Our target was an S-protein homolog from Cannabaceae, possibly a single domain of the full protein: MCEALSWGGETTRVRITNFVGGSTSLRVHCKSDDDDLGVKTLGPHAGFEFKFKTAIEPFYRTFFLCTFEWAGISHSYVVYNQNKAKYAQSCWAIKASGPCLCDCKNPTCTYDKDCYNWAGVATTTKS

We started from this 66-residue minibinder: QIFSEKELFEILEEFYQELKKQGRKYKPYQLLAKMLNFFQDKGVQQQNFLIFHQKHQAEIDRILSR

Predicted complex (target, then binder):
């Protein structure tokens, strides 16, 4: 059996780093069906990392949704979706414009691979 | 491409019909992941879907529980 090295149940890591800008603190709250990681408050360019074993069953896939809050703004983003994941690690730089994948080999997350927008998000006034 | 709320509810109805055929129950985040995949296959951007889902969570839950 030559395929055991890439079976499910491997340890997977997600890192989130605050690149919102200025002296702004970022509040991050990530959850899955199995885990609620609690609120993390990240100073400028600070990060946190969490790890988990991926699901091995074909009908149950690991999925992490995070909420990002700063300066009265709130956004959500799926930082890990086992159905779409290509890598054992996902490293995100959270910018005011949107989340960016960065090179996980760079522990300071200073090189972006792909950036996405918080597209369709408008700051709403209270109703 | 940006989808209107009407278009997003139409896609949701399609998803519901496909989900109903399967007859399987999913944990909340598993259901969310399947829904996101379905919307993305229709060309909906992840953030557009997440905004829609958060804004209309109660109505979506009602539709999916019919």
């Amino acid at each position: 059996m030559c395929e055991a090295l890439s079976w499910g149940g491997e340890t997977t890591r997600v890192r989130i780093t605050n690149f919102v800008g200025g002296s702004t603190s970022l509040r991050v709250h990530c959850k899955s069906d199995d885990d609620d990681l609690g609120v993390k408050t990240l100073g400028p360019h600070a990060g946190f990392e969490f790890k988990f074993k991926t699901a091995i069953e074909p009908f149950y896939r690991t999925f992490f949704l995070c909420t990002f809050e700063w300066a009265g703004i709130s956004h959500s983003y799926v930082v890990y979706n086992q159905n779409k994941a290509k890598y054992a690690q996902s490293c995100w730089a959270i910018k005011a414009s949107g989340p960016c994948l960065c090179d996980c080999k760079n522990p300071t997350c200073t090189y972006d691979k792909d950036c996405y927008n918080w597209a369709g998000v408008a700051t709403t006034t209270k109703s | 491409q940006i989808f209107s709320e009407k278009e997003l509810f139409e896609i949701l109805e399609e998803f519901y019909q496909e989900l109903k055929k399967q007859g399987r129950k999913y944990k909340p985040y598993q259901l969310l992941a399947k829904m996101l995949n379905f919307f993305q296959d229709k060309g909906v951007q992840q953030q557009n879907f997440l905004i829609f889902h958060q804004k209309h969570q109660a109505e979506i839950d009602r539709i999916l529980s019919r």

The site lay across several of the target's strands and their neighboring loops. The strands offered a largely hydrophobic surface of Phe63, Leu65, Tyr77 and Val78. Around it were polar residues, including Asp33, Asn81, Asn83 and Lys84, and a loop running through Trp118 to Val121. The binder met this surface mainly with its second and third helices. Every structure and binding outcome that follows was computed, and none was measured.

## Trial 1: Ala33

We began with leucine in place of the binder's Ala33, and predicted binding was reduced. The alanine, on the second helix, had rested against the target's Phe63. With leucine, the complex could not be modelled reliably. Leucine would ordinarily suit an aromatic neighbor, so the likely problem was lack of room.

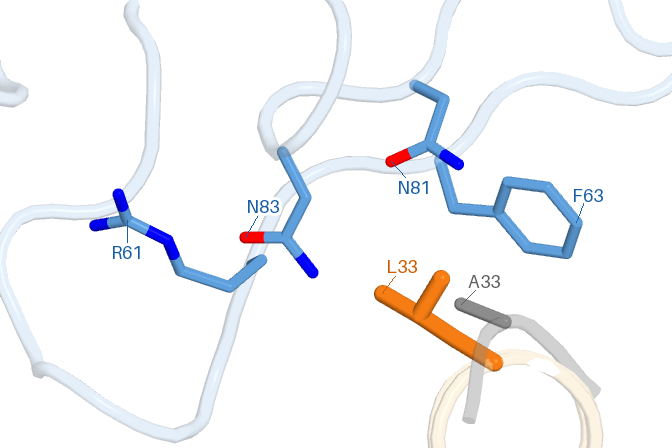
Leucine (orange) in place of the binder's Ala33 (gray), with the target's Arg61, Phe63, Asn81 and Asn83 in blue. Dashes in these pictures mark polar contacts in a single prediction; the discussion ignores those that don't recur across predictions.

## Trial 2: Ala33 and Gln54

Next came valine in place of Ala33 and histidine in place of Gln54. Predicted affinity decreased, and the binder's position became uncertain. Gln54, on the third helix, had only grazed the target's Ser76. Valine is bulkier than alanine and less comfortable in a helix, which made it the likelier cause, though the pair could not be separated.

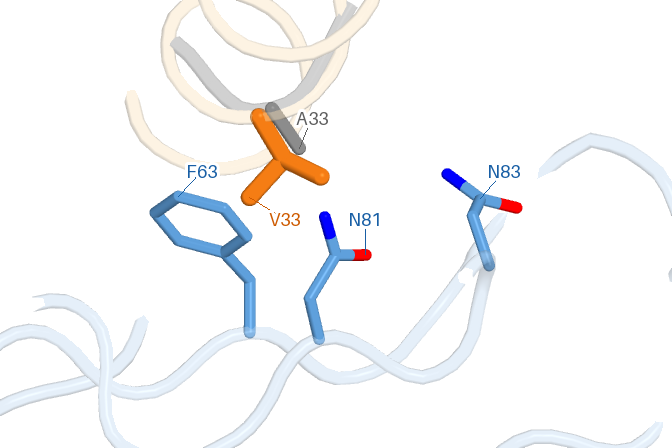
Valine in place of Ala33, laid onto the earlier design's pose, near the target's Phe63, Asn81 and Asn83.

## Trial 3: Gln47

With methionine in place of Gln47, on the third helix, predicted binding was greatly improved. The glutamine had hydrogen-bonded to the backbone of the target's Ser76 and leaned on Trp118. Methionine gave up that bond but fitted against Tyr77, Trp118 and Gly120, suggesting that a flexible, nonpolar side chain better suited these aromatic surroundings.

The binder's Asn48 also gained a hydrogen bond to the backbone of the target's Val121, and its Ile2 reached Val121 and Thr123. This became the best design so far, and Met47 was carried forward.

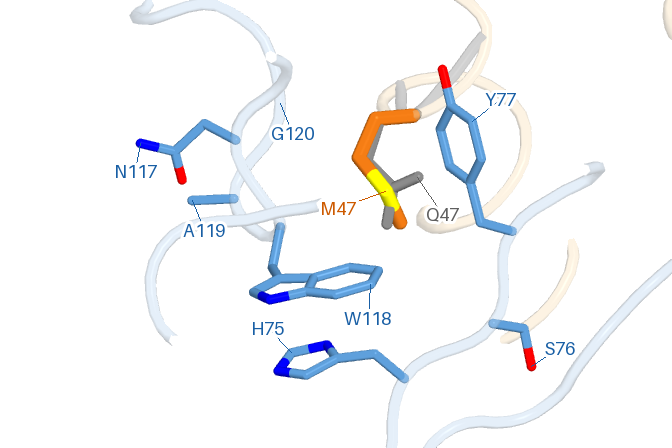
Methionine in place of Gln47, among the target's Ser76, Tyr77, Trp118 and Gly120.

## Trial 4: Lys27 and Asn37

Alanine in place of Lys27, together with aspartate in place of Asn37, was expected to give a much weaker binder. No dependable pose emerged. Lys27, in a loop, had touched the target's Asp33 and formed a salt bridge with Asp34. Asn37, on the second helix, had hydrogen-bonded to the target's Asn81 and lain against Asn83 and Lys84. Aspartate keeps asparagine's shape but adds charge and cannot donate a side-chain hydrogen bond. Either change might have mattered.

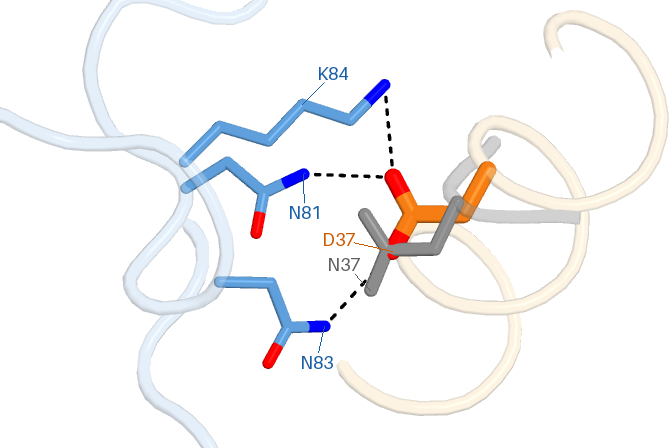
Aspartate in place of Asn37, beside the target's Asn81, Asn83 and Lys84.

## Trial 5: Arg24 and Ala33

Lysine in place of Arg24 and aspartate in place of Ala33 sharply reduced predicted affinity. The loop residue Arg24 had lain against the target's Phe59, and Ala33 against Phe63. The variant could not be placed with confidence. Burying a carboxylate beside an aromatic ring was plausibly costly, although lysine may have contributed.

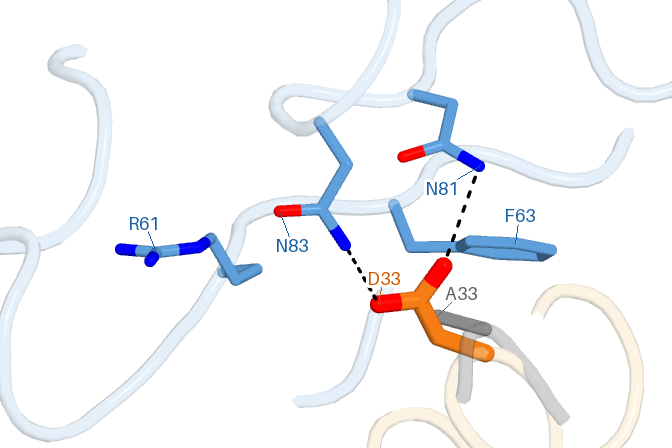
Aspartate in place of Ala33, with the target's Arg61, Phe63, Asn81 and Asn83.

## Trial 6: Gln1 and Asn37

With serine in place of Gln1 and lysine in place of Asn37, predicted binding fell steeply. The terminal Gln1 had scarcely reached the target's Val121, whereas Asn37 had bonded to Asn81. There was no trustworthy pose to inspect, but suspicion fell on lysine, which would bring a long, positive side chain near the target's Lys84.

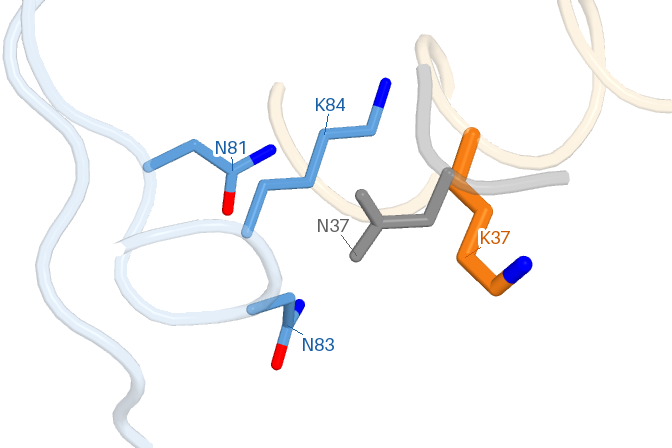
Lysine in place of Asn37, near the target's Asn81, Asn83 and Lys84.

## Trial 7: Asn48

Histidine in place of Asn48 was expected to reduce affinity substantially. From the third helix, asparagine had nestled against the target's Gly120 and Val121 and hydrogen-bonded to the Val121 backbone. Histidine only brushed Gly120. The binder's Ile2 also lost hold of Val121 and Thr123, and its Arg24 left Phe59. The ring apparently could not reproduce the small amide's fit.

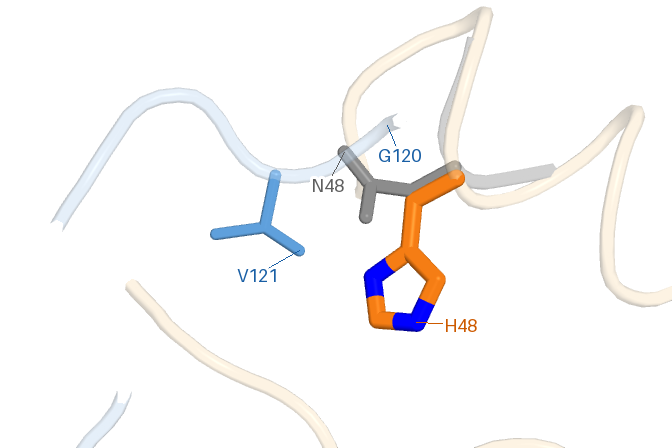
Histidine in place of Asn48, next to the target's Gly120 and Val121.

## Trial 8: Gln46

We then had glutamate in place of Gln46, and predicted affinity decreased markedly. This third-helix glutamine had lain across the target's Tyr77 and Val78, hydrogen-bonding to the Val78 backbone. The variant had no reliable pose. Since glutamate is almost the same shape, the result pointed to a need for the neutral amide, which can donate hydrogen bonds as well as accept them.

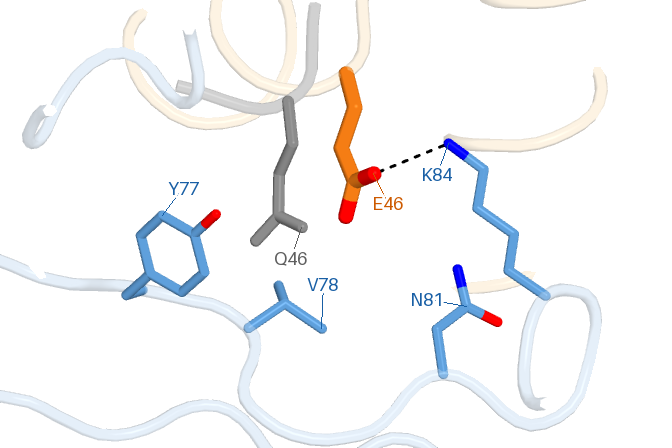
Glutamate in place of Gln46, with the target's Tyr77, Val78, Asn81 and Lys84.

## Trial 9: Leu50

Lysine in place of Leu50 produced what was predicted to be a far weaker binder. Leucine, a turn beyond Gln46, had pressed against the target's Tyr77. With lysine, the binding arrangement was uncertain. A charged side chain probably could not replace leucine's close hydrophobic fit.

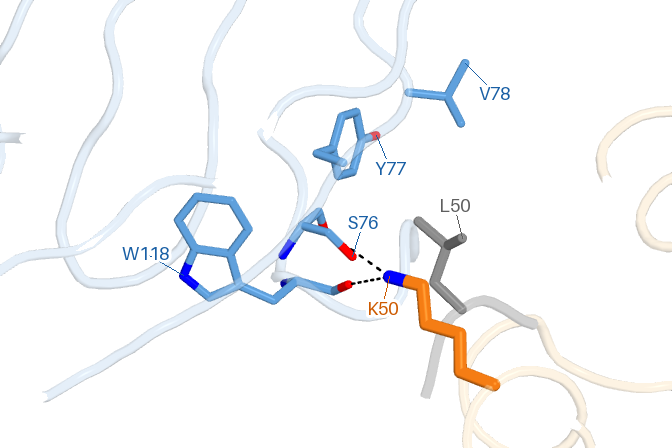
Lysine in place of Leu50, near the target's Ser76, Tyr77, Val78 and Trp118.

## Trial 10: Gln46

With alanine in place of Gln46, predicted binding was greatly reduced. Again, no convincing complex emerged. A methyl group could neither cover the target's Tyr77 and Val78 as glutamine had nor bond to the Val78 backbone. Taken with glutamate, this suggested that avoiding charge was not enough: the amide itself mattered.

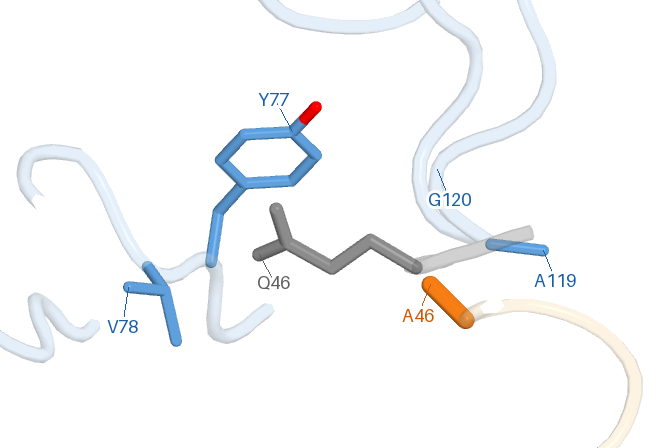
Alanine in place of Gln46, with the target's Tyr77, Val78, Ala119 and Gly120.

## Trial 11: Lys27 and Gln40

Glycine in place of Lys27, along with methionine in place of Gln40, increased predicted affinity. Glycine made no lasting contact, giving up lysine's interactions with the target's Asp33 and Asp34. On the second helix, Gln40 had rested on the target's Lys84, while methionine only skimmed Asn81 and Lys84.

Elsewhere, the binder's Gln46 gained a hydrogen bond to the target's Tyr77. Its Tyr29 and Gln30 lost their backbone bonds to the target's Asp33, and its Ile2 left Val121. These contacts did not readily explain the gain, and neither change could be credited alone. Both were carried forward in the best design so far. The dispensable salt bridge also made Asn37 the likelier source of trouble in trial 4.

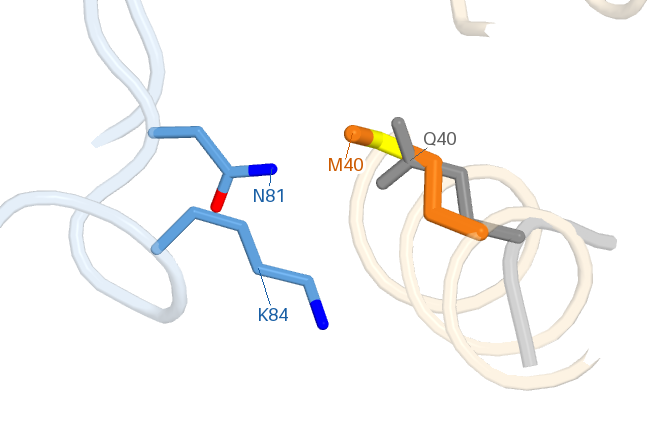
Methionine in place of Gln40, beside the target's Asn81 and Lys84.

## Trial 12: Lys34

Glutamine in place of Lys34 left predicted binding essentially unchanged. This second-helix lysine had grazed the target's Pro58 and Phe59, and glutamine grazed only Phe59, consistent with a peripheral position. The binder's Tyr29 picked up the target's Leu65, while Gln46 lost its bond to Tyr77. The change was not kept.

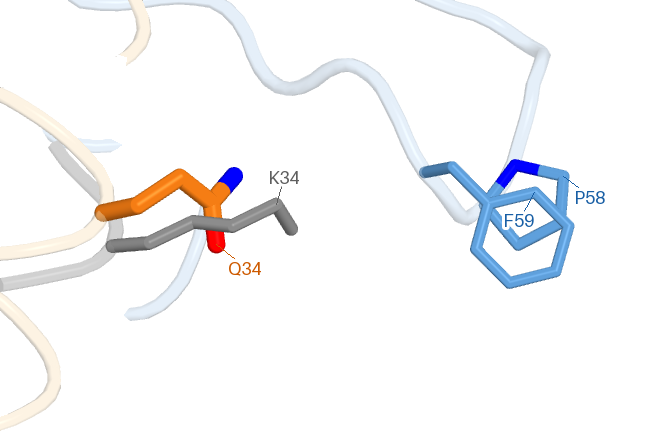
Glutamine in place of Lys34, near the target's Pro58 and Phe59.

## Trial 13: Gln45

With glutamate in place of Gln45, predicted affinity stayed about level. In the loop before the third helix, both side chains lay against the target's Val121, so this contact seemed indifferent to the added charge. The bond from the binder's Gln46 to Tyr77 disappeared again, at no evident cost. Gln45 stayed.

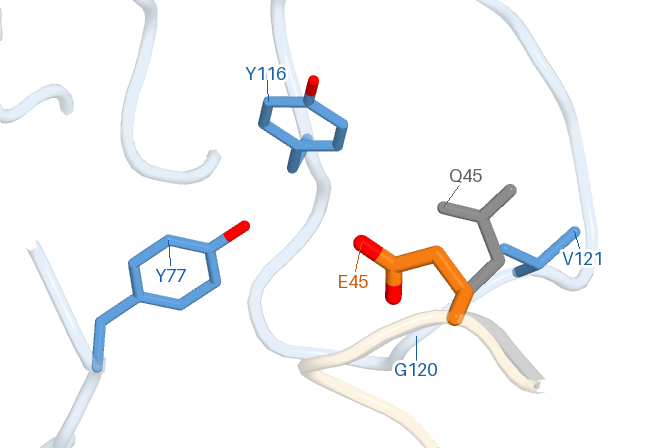
Glutamate in place of Gln45, with the target's Tyr77, Tyr116, Gly120 and Val121.

## Trial 14: Arg24 and Asn48

Lysine in place of Arg24, paired with glutamate in place of Asn48, was expected to weaken binding. Neither newcomer held a steady contact. Arginine's packing on the target's Phe59 was gone, as were asparagine's contacts with Gly120 and Val121, including the backbone bond. The binder's Gln30 also lost its hydrogen bond to the target's Asp33. This echoed trial 7's preference for asparagine, though both changes could have contributed.

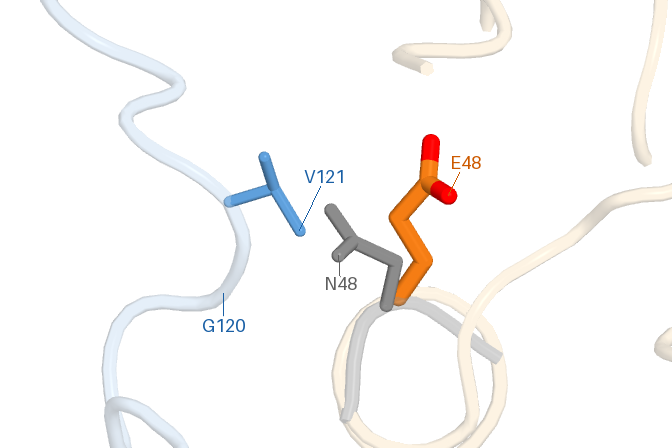
Glutamate in place of Asn48, near the target's Gly120 and Val121.

## Trial 15: Ala33 and Asn37

Leucine in place of Ala33 returned, now with tyrosine in place of Asn37, and predicted affinity dropped sharply. Ala33 had sat against the target's Phe63, and Asn37 by now hydrogen-bonded to both Asn81 and Asn83. The variant's pose was unresolved. Leucine had already been unfavorable alone, and a large ring one turn away probably added to the crowding.

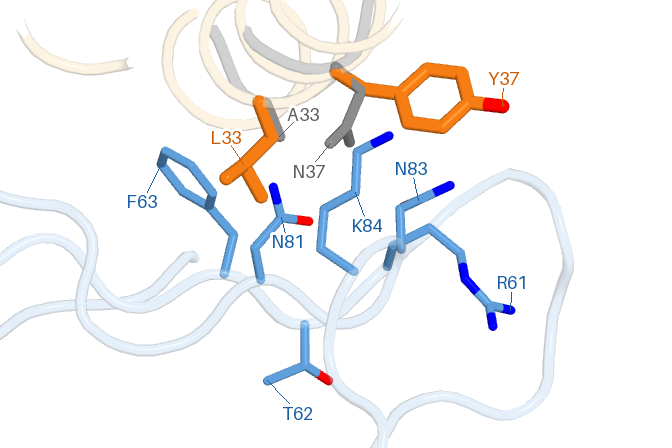
Tyrosine in place of Asn37 and leucine in place of Ala33, laid onto the earlier design's pose, near the target's Phe63, Asn81 and Asn83.

## Trial 16: Leu32

For methionine in place of Leu32, predicted binding was about the same. Leucine, on the second helix, had packed against the target's Phe63, while methionine lightly touched Phe63 and Leu65. The binder's Ile2 regained Val121, and Gln46 lost its bond to Tyr77. A similarly sized hydrophobic residue seemed acceptable, but Leu32 was retained.

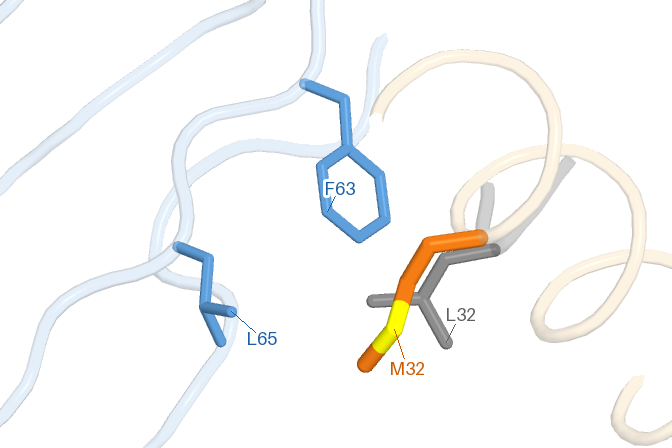
Methionine in place of Leu32, beside the target's Phe63 and Leu65.

## Trial 17: Gln45 and Gln54

Glutamate in place of Gln45, this time with lysine in place of Gln54, made no clear difference to predicted affinity. Glutamate preserved the contact with the target's Val121, and neither glutamine nor lysine at position 54 engaged the target consistently. Both positions appeared to tolerate these charges, and neither change was adopted.

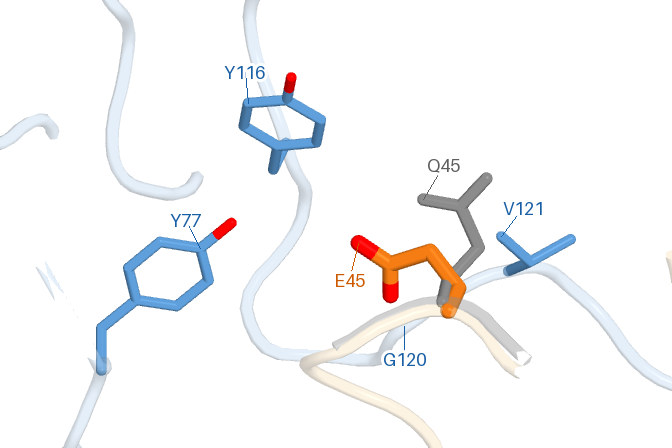
Glutamate in place of Gln45, near the target's Tyr77, Tyr116, Gly120 and Val121.

## Trial 18: Leu50

With phenylalanine in place of Leu50, the design was expected to be a much weaker binder. Leucine had fitted against the target's Tyr77, but the variant yielded no credible pose. Phenylalanine is hydrophobic too, so this result and the lysine trial together suggested that shape mattered as well as hydrophobicity.

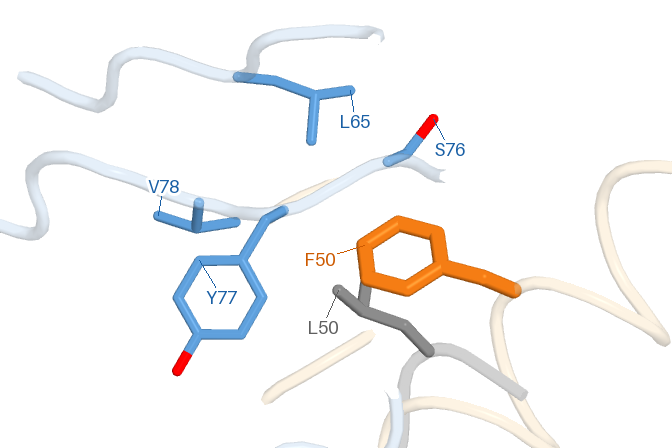
Phenylalanine in place of Leu50, with the target's Leu65, Ser76, Tyr77 and Val78.

## Trial 19: Leu32 and Asn37

Tyrosine in place of Leu32 and threonine in place of Asn37 greatly reduced predicted binding. The binder could not be reliably positioned. Tyrosine may have crowded the target's Phe63, where leucine had rested, and threonine may have been too short to preserve asparagine's bonds to Asn81 and Asn83. Their separate effects remained unknown.

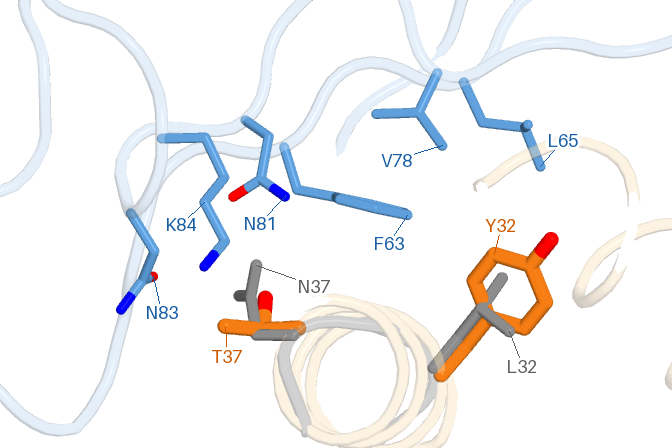
Threonine in place of Asn37 and tyrosine in place of Leu32, laid onto the earlier design's pose, near the target's Phe63, Leu65, Asn81 and Asn83.

## What the target wanted

The best design overall came from trial 11: QIFSEKELFEILEEFYQELKKQGRKYGPYQLLAKMLNFFMDKGVQQMNFLIFHQKHQAEIDRILSR

It carried glycine in place of Lys27, methionine in place of Gln40 and methionine in place of Gln47. Its interface was modelled with confidence, and its predicted binding was far stronger than the starting design's.

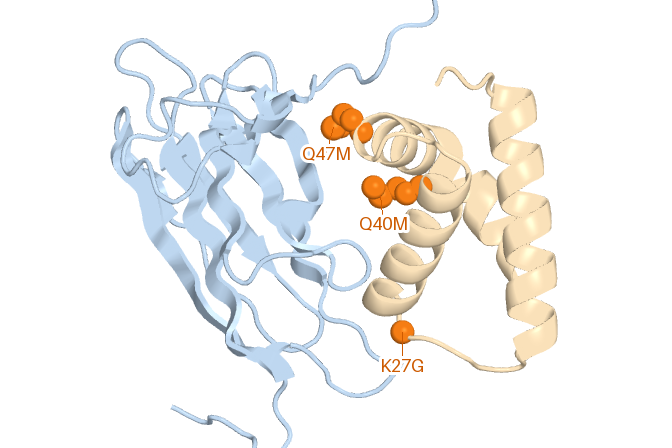
The whole final complex, with the target in pale blue, the binder in pale orange and the side chains that differ from the start as orange spheres.

The predictions favored closely fitted nonpolar side chains. On the binder's third helix, that meant methionine at 47 against the target's Tyr77, Trp118 and Gly120, and leucine at 50 against Tyr77. Around the target's Phe63, it meant a small alanine at binder position 33 and leucine or methionine at 32, alongside the untested Leu36.

They also favored neutral amides as hydrogen-bonding partners: the binder's Gln46 for the target's Val78 backbone, Asn48 for the Val121 backbone, and Asn37 for Asn81 and Asn83, although Asn37 was never changed alone. The binder's Arg24 on Phe59, Tyr29 and Gln30 around the target's Asp33, Asp41 paired with Lys84, and Ile51 on Ala119 completed the interface, but their individual worth was not established.

Binder positions 34, 45 and 54 seemed more forgiving, and the salt bridge from 27 was not required. What the predictions argued against was extra bulk or charge at 33, a charge or an aromatic ring at 50, and replacing the amides at 37, 46 and 48.